# Designing a nanobody against an XRE family transcriptional regulator

The target is an XRE family transcriptional regulator from Bacteroidales, possibly a single domain of it.

Target sequence: MIRETISPVQNAGTQMSQEEKSWLNHSQMIANAMSARMKELGMTQKMLAEKMNCTQQYISKILKGRENLSLEAISKIENALYIHFLQMDE

Starting nanobody, numbered sequentially along the chain: QVQLQESGGGLVQPGGSLRLSCAASGRTSGIVAMSWFRQAPGKEREFVATARWSDGRTFYADSVQGRFTVSRDNAKNTVYLQMNSLKPEDTAVYYCAILILVSRRDFYQYWGQGTQVTVSS

Predicted structure:
Amino acid sequence: MIRETISPVQNAGTQMSQEEKSWLNHSQMIANAMSARMKELGMTQKMLAEKMNCTQQYISKILKGRENLSLEAISKIENALYIHFLQMDE
Amino acid sequence: QVQLQESGGGLVQPGGSLRLSCAASGRTSGIVAMSWFRQAPGKEREFVATARWSDGRTFYADSVQGRFTVSRDNAKNTVYLQMNSLKPEDTAVYYCAILILVSRRDFYQYWGQGTQVTVSS
Repeated sequence: MIRETISPVQNAGTQMSQEEKSWLNHSQMIANAMSARMKELGMTQKMLAEKMNCTQQYISKILKGRENLSLEAISKIENALYIHFLQMDE
Repeated sequence: QVQLQESGGGLVQPGGSLRLSCAASGRTSGIVAMSWFRQAPGKEREFVATARWSDGRTFYADSVQGRFTVSRDNAKNTVYLQMNSLKPEDTAVYYCAILILVSRRDFYQYWGQGTQVTVSS
């Protein structure tokens, strides 16, 4: 009995009506996606920090999933790595 | 098109142990990570642990560090959560989540149905 973020009653189609983001603190999921994309692109933490105009230490904290990320920070990560978190229909 | 099935929950005394399993089935190519979250009555769902495929690392919430261990079986697309030294505060529904890369840049998260863990004397 969970509510809007909801139990995935169906797998594929249900996660998202819109940005039903669990706005929350999906920081660990974001870190996981970042790590995968960086590996795919051959991008180091230092390179990403330069692209995002932040410190390498900040990137390291994000990658550990311990950073409470603002929507602005999430958008910068999406742009820097060419990825979409929870891209939903409209 | 991914189904997650948790198992292993139950009732246990303080100080006891449980091992949760989460098996992923369906279209499971592209697994990035499998994680555990939990939700106690009246509280927000909180992160517990993750096993990450991209770098092989594991991560834990501070509240469970040293007591819980996440591990994986890649051949079975299964993640486990070994929970030791259980406390009443660990009582919650435990959810498995899986993050999958479904195209060049799109990641989707899927959630299981949850399994109840109750720690009480």

All structures and effects on binding described here come from computation, not from experiment.

## Candidate 1

Q: The starting nanobody has no reliable modelled placement on the target, so its CDR3 residue Phe107 has no known partners. What does Phe107→His do?

A: Predicted affinity is lower. The placement remains uncertain, so contacts cannot explain why.

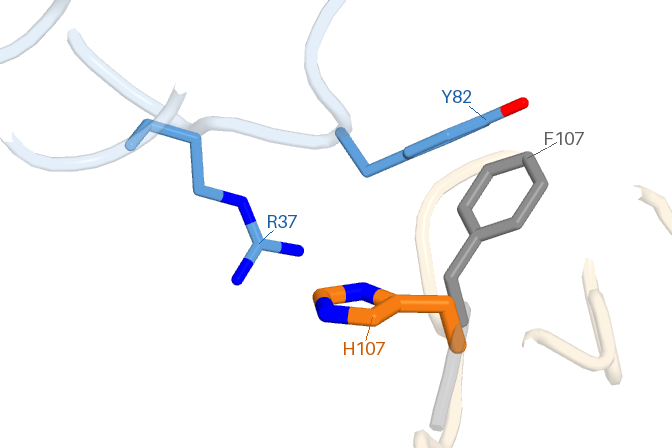
Phe107→His near target Arg37 and Tyr82, with the old side chain gray, the new one orange and target residues blue. Dashes in these pictures mark polar contacts in a single prediction; the description keeps to bonds found in a majority of the models.

## Candidate 2

Q: What about Phe59→Gly/Asp106→Tyr, at CDR2 and CDR3 positions whose contacts are likewise unknown?

A: The pair brings a predicted loss. No dependable binding mode emerges, and the two effects cannot be separated.

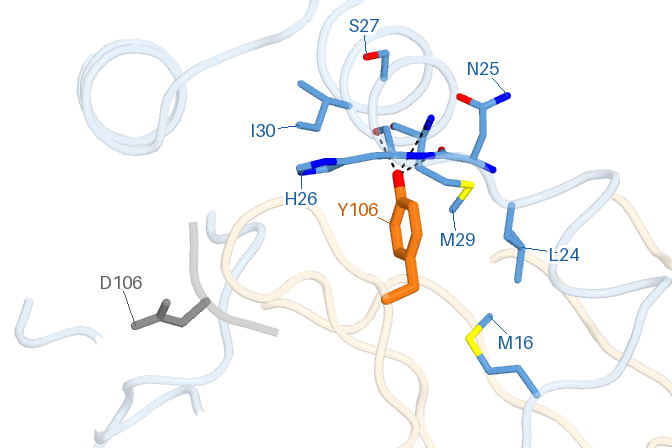
Asp106→Tyr with target Met16 and the stretch from Leu24 to Ser27.

## Candidate 3

Q: How does Arg105→Ile/Phe107→Tyr fare, at two CDR3 positions without established partners?

A: It is predicted to weaken binding, with the complex still too uncertain to suggest a reason. The starting design remains the running best.

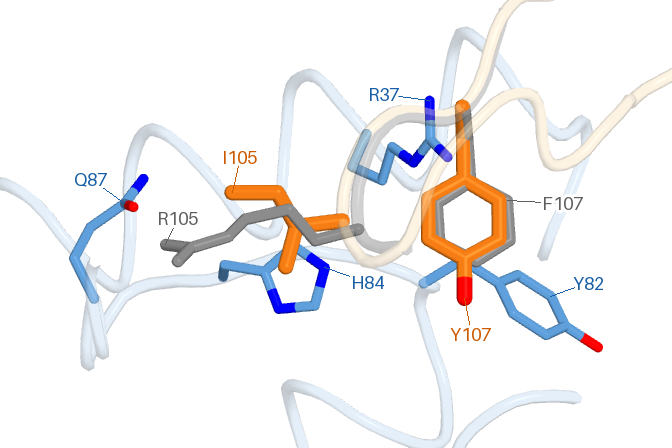
Arg105→Ile/Phe107→Tyr with target Arg37, Tyr82, His84 and Gln87.

## Candidate 4

Q: Binder Tyr110, at the end of CDR3, has no assignable contacts either. What follows from Tyr110→Val?

A: Predicted affinity is higher, and this becomes the running best. The nanobody now has a defined placement, yet Val110 makes no consistent contact with the target. The effect may be indirect, perhaps through the shape of the loop.

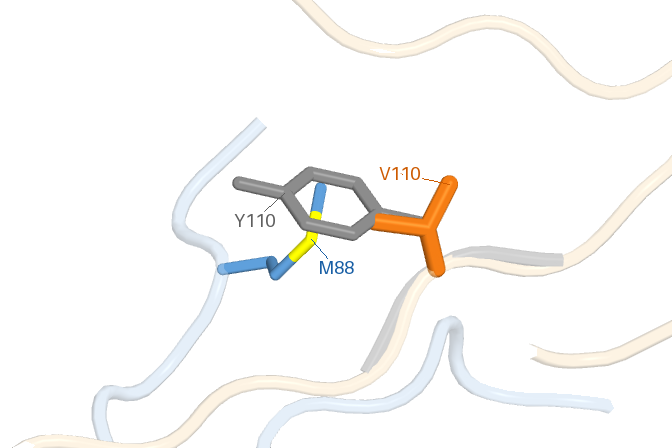
Tyr110→Val with target Met88.

## Candidate 5

Q: Binder Phe107 now rests against target Ala33, Ala36, Arg37, Ile83 and Phe85, and forms backbone-to-backbone hydrogen bonds with target His84 and Leu86. What does Phe107→Trp do?

A: It causes a large predicted loss, and the model can no longer place the nanobody reliably. The larger indole may not fit this mostly nonpolar site while preserving the backbone pairing.

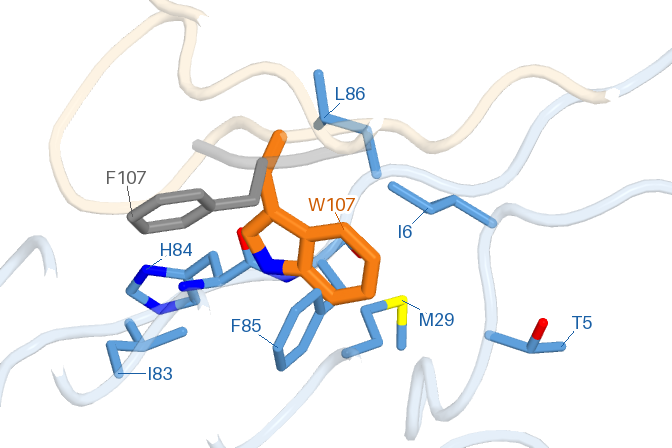
Phe107→Trp with target Met29 and Ile83 through Leu86.

## Candidate 6

Q: Binder Arg105 lies against target Tyr82 and His84, and its backbone hydrogen-bonds to that of His84. What is the effect of Arg105→Ile alone?

A: Predicted affinity is much lower, and the binding mode becomes uncertain. Isoleucine can make the same backbone bond, so the side chain probably matters: long, flexible arginine may lie along the target's rings better than a short, branched residue.

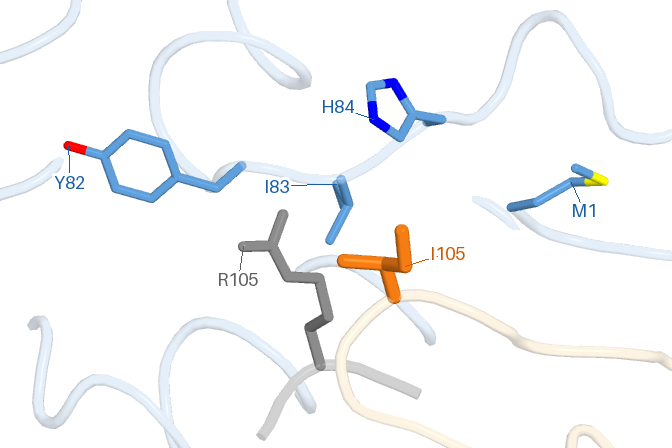
Arg105→Ile with target Tyr82, Ile83 and His84.

## Candidate 7

Q: The ring of binder Tyr108 contacts target Leu86 and Met88. What happens with Tyr108→Ala?

A: The substitution is predicted to stabilize the complex and joins the running best. Ala108 only grazes target Leu86, but the nanobody shifts, and binder Arg104 no longer sits close to the similarly charged target Arg37. Removing the ring may allow a better overall fit with less repulsion.

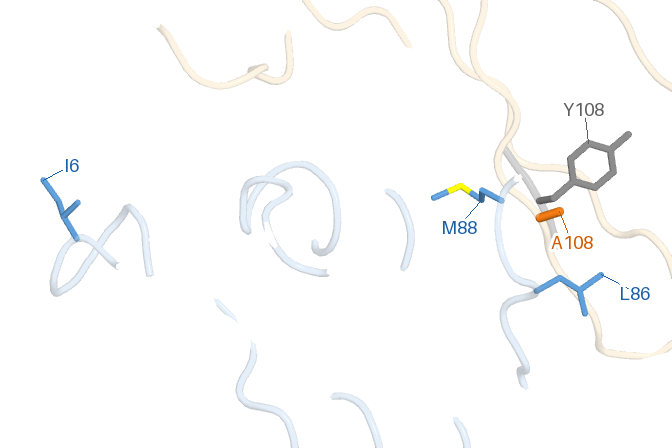
Tyr108→Ala with target Leu86 and Met88.

## Candidate 8

Q: In CDR2, binder Arg52 contacts target Asn32 and Ser35, hydrogen-bonding to Asn32 and the backbone of target Leu63. In CDR3, Gln109 touches target Met29. What does Arg52→Leu/Gln109→Met do?

A: It yields a predicted gain, and both substitutions are carried forward. Leu52 keeps only nonpolar contact with target Asn32, while Met109 reaches target Trp23, His26 and Met29.

As the nanobody shifts, its framework Phe37 meets target Met29, and its Trp111 meets target Met16 and His26. Binder Val32 loses target Ala36, and binder Ser54 loses its hydrogen bond to target Ser35. Broader hydrophobic contact plausibly outweighs the lost polar bonds, though neither substitution can be credited alone.

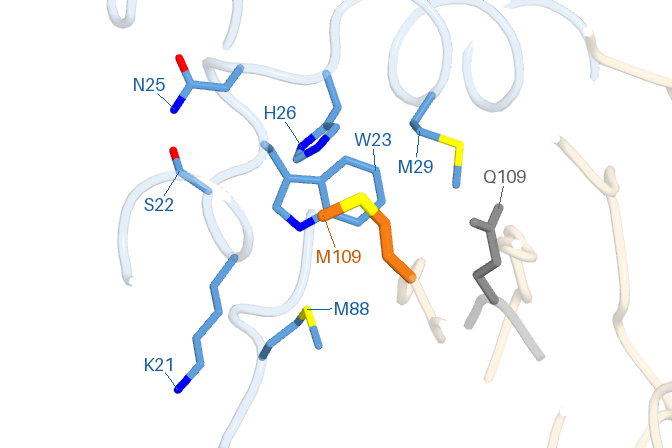
Gln109→Met with target Trp23, His26 and Met29.

## Candidate 9

Q: Binder Asp106 sits against target His84 and Leu86. How does Asp106→Gly fare?

A: Predicted affinity falls sharply, and no trustworthy placement remains. Glycine removes the side chain and adds flexibility, which may loosen the segment that pairs with the target's backbone.

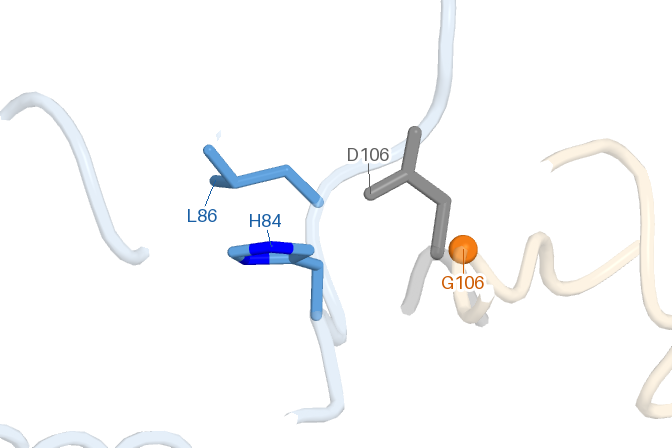
Asp106→Gly with target His84 and Leu86.

## Candidate 10

Q: Binder Met109 nestles against target Trp23, His26 and Met29. What comes of Met109→Glu?

A: It is predicted to destabilize the complex greatly. Glu109 merely brushes target His26 and Met29, and the nanobody moves. Binder Asp106 gains a hydrogen bond to target His84, but binder Arg45 loses its salt bridge to target Glu20, while binder Leu99 and Trp111 lose target Trp23 and Met16, respectively. This largely nonpolar patch probably cannot repay the cost of stripping water from a carboxylate.

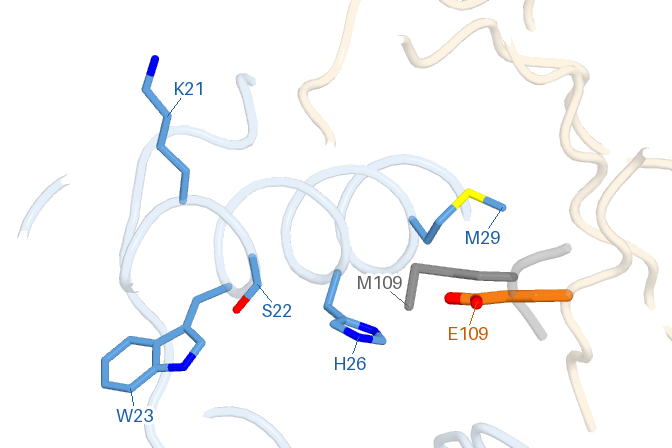
Met109→Glu with target Trp23, His26 and Met29.

## Candidate 11

Q: Binder Arg104 hydrogen-bonds through its backbone to target Arg37. Binder Phe107 contacts target Ala33 and Ile83 and pairs with the backbone of His84 and Leu86. What does Arg104→Trp/Phe107→Leu do?

A: The result is a large predicted loss, with no dependable binding mode. Leucine may fill the site less well than phenylalanine, but the bulky tryptophan could equally be responsible.

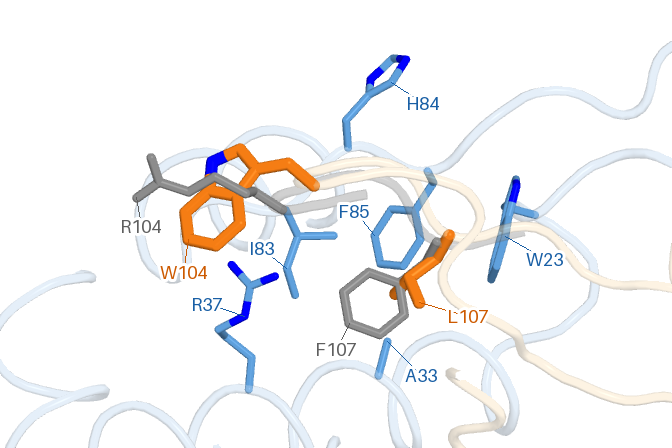
Arg104→Trp/Phe107→Leu with target Ala33, Arg37, Ile83 and Phe85.

## Candidate 12

Q: Binder Leu101, in CDR3, makes only glancing contact with target Arg37. What is the effect of Leu101→Phe?

A: Predicted affinity is lower. Phe101 touches target Arg37 just as lightly, and binder Val102 gains contact with target Leu86. These contacts do not explain the decline.

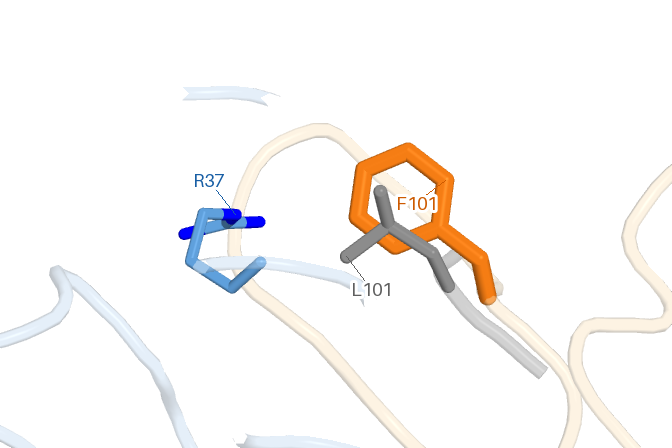
Leu101→Phe with target Arg37.

## Candidate 13

Q: In the running best, binder Arg105 leans on target Tyr82 and keeps its backbone bond to target His84. What about Arg105→Pro?

A: It is predicted to weaken binding severely, leaving the placement unresolved. Proline lacks an amide hydrogen and restricts the backbone, which could disrupt the pairing. Like isoleucine, it also lacks arginine's reach along target Tyr82.

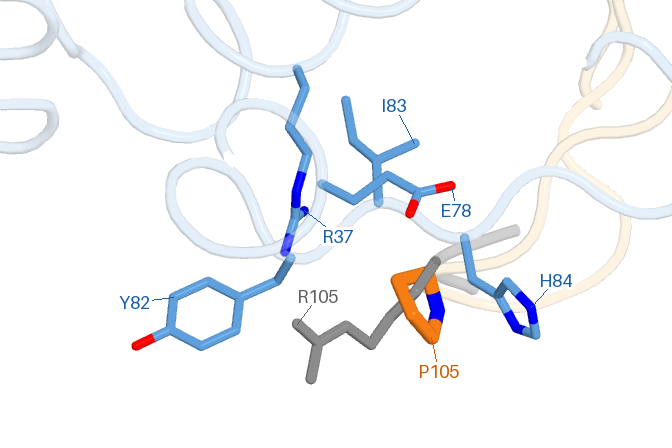
Arg105→Pro with target Tyr82, Ile83 and His84.

## Candidate 14

Q: Binder Ala97, at the base of CDR3, is just within reach of target Met29. What does Ala97→Ile change?

A: Predicted affinity is essentially unchanged, so the running best keeps alanine. Ile97 makes fuller contact with target Met29. Binder Arg104 gains a salt bridge to target Glu40 but also approaches the positive target Arg37, so benefits and costs may cancel.

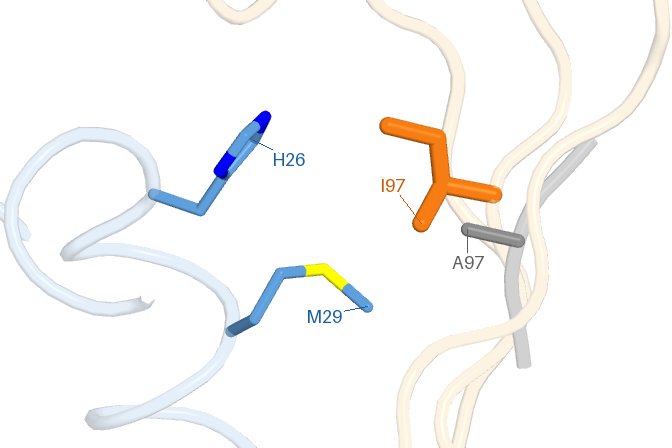
Ala97→Ile with target His26 and Met29.

## Candidate 15

Q: Binder Ile98 skims target Met29, while binder Phe107 contacts target Ala33 and Ile83 and bonds to the backbone of His84 and Leu86. How does Ile98→Asp/Phe107→Pro fare?

A: Predicted affinity is far lower, and the model settles on no clear arrangement. Proline removes both the ring and a backbone hydrogen-bond donor, while aspartate puts charge in a hydrophobic position. Either could account for the loss.

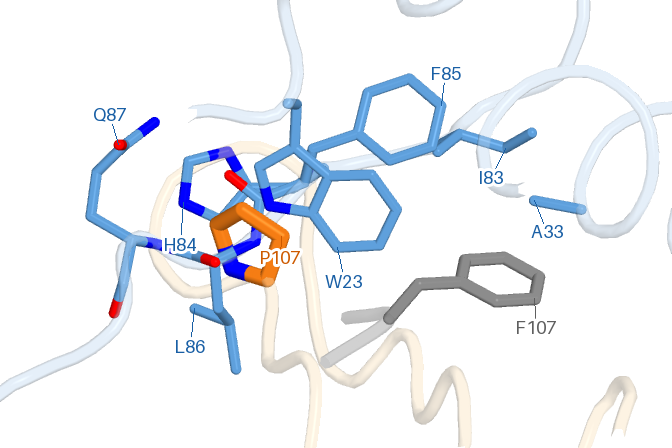
Phe107→Pro with target Ala33 and Ile83 through Gln87.

## Candidate 16

Q: Binder Ala33, in CDR1, touches target Asn32, and binder Leu101 grazes target Arg37. What follows from Ala33→Gly/Leu101→Arg?

A: A large predicted loss follows. Gly33 only brushes target Met29 and Asn32. Arg101 forms a salt bridge with target Glu40 but lies near the positive target Arg37.

The shifted nanobody gains contacts with target Gln28, Met29 and Lys64, yet loses its Arg45 salt bridge, its Arg104 backbone bond and its Trp111 contact with target Met16. Charge repulsion and the missing methyl group may both contribute.

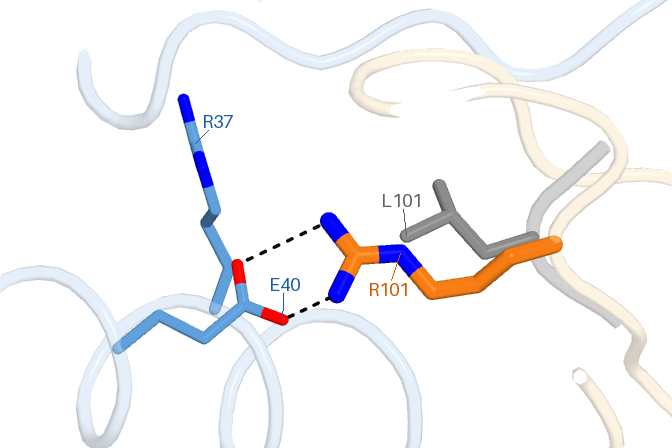
Leu101→Arg with target Arg37 and Glu40.

## Candidate 17

Q: Binder Leu99, in CDR3, fits against target Trp23, Asn32 and Ala33. What does Leu99→Phe do?

A: It is predicted to destabilize the complex substantially, and the placement becomes unreliable. The space here probably accommodates leucine but not a larger, rigid ring.

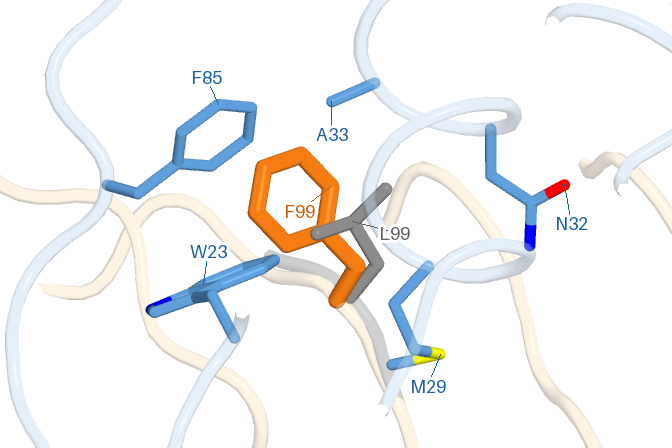
Leu99→Phe with target Trp23, Met29, Asn32 and Ala33.

## Candidate 18

Q: Binder Thr50, in CDR2, hydrogen-bonds to target Asn32, while binder Val110 has no persistent partner. What is the effect of Thr50→Ser/Val110→Tyr?

A: The pair is predicted to strengthen binding and becomes the running best. Ser50 keeps the hydrogen bond, and the restored Tyr110 lightly touches target Met88. Binder Phe107 gains contact with target Phe85, while binder Ala108 loses target Leu86.

Better seating of Phe107 may help, though neither substitution is isolated. Since removing Tyr110 was favorable earlier, its effect may depend on the surrounding sequence.

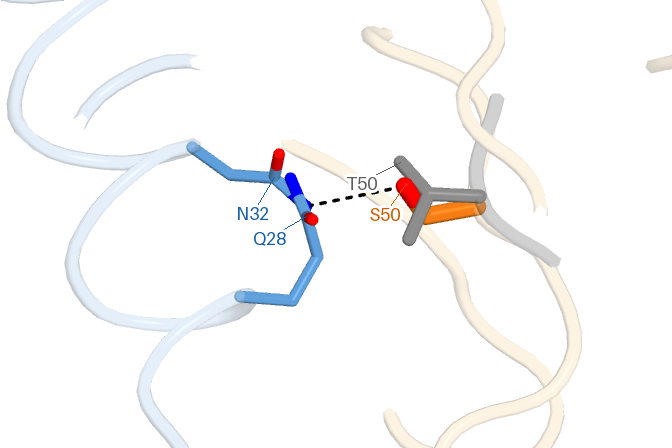
Thr50→Ser with target Gln28 and Asn32.

## The overall best design

Candidate 18 is the overall best, carrying Thr50→Ser/Arg52→Leu/Tyr108→Ala/Gln109→Met relative to the start. Its predicted affinity is far higher, and its interface is modelled with confidence.

Final sequence: QVQLQESGGGLVQPGGSLRLSCAASGRTSGIVAMSWFRQAPGKEREFVASALWSDGRTFYADSVQGRFTVSRDNAKNTVYLQMNSLKPEDTAVYYCAILILVSRRDFAMYWGQGTQVTVSS

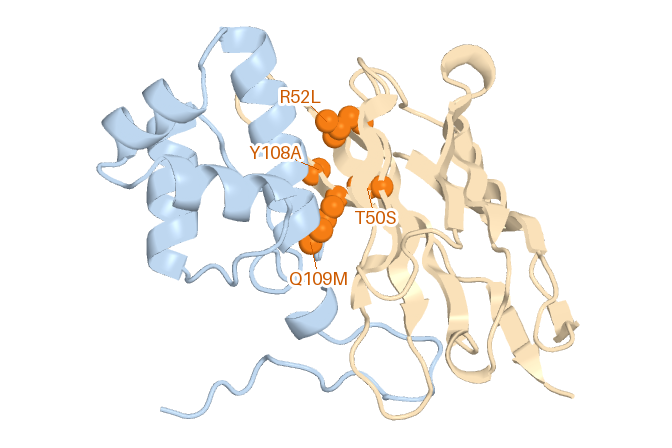
The whole final complex, with the target pale blue, the binder pale orange and side chains that differ from the start as orange spheres.

## What this target wants from a binder

The predictions favor a CDR3 that pairs its backbone with target His84 and Leu86 through binder positions 105 and 107. They favor long Arg105 along target Tyr82, Asp106 rather than glycine beside it, and Phe107 against target Ala33, Arg37, Ile83 and Phe85. Every candidate replacing one of these residues has lower predicted affinity, although several carry another substitution too.

Around target Trp23, His26 and Met29, the models favor hydrophobic side chains of moderate size, namely binder Leu99 and Met109, supported by framework Phe37 and Trp111. Target Asn32 takes a hydrogen bond from a small hydroxyl residue at binder position 50, with binder Ala33 and Leu52 alongside. At the edge, binder Asp55 forms a salt bridge with target Lys39. Small alanine is preferred to tyrosine at binder position 108.

The predictions argue against larger rings at binder positions 99, 101 and 107, negative charge at 109, and proline or glycine in the paired segment from 105 to 107. More tentatively, they discourage placing positive charge close to target Arg37.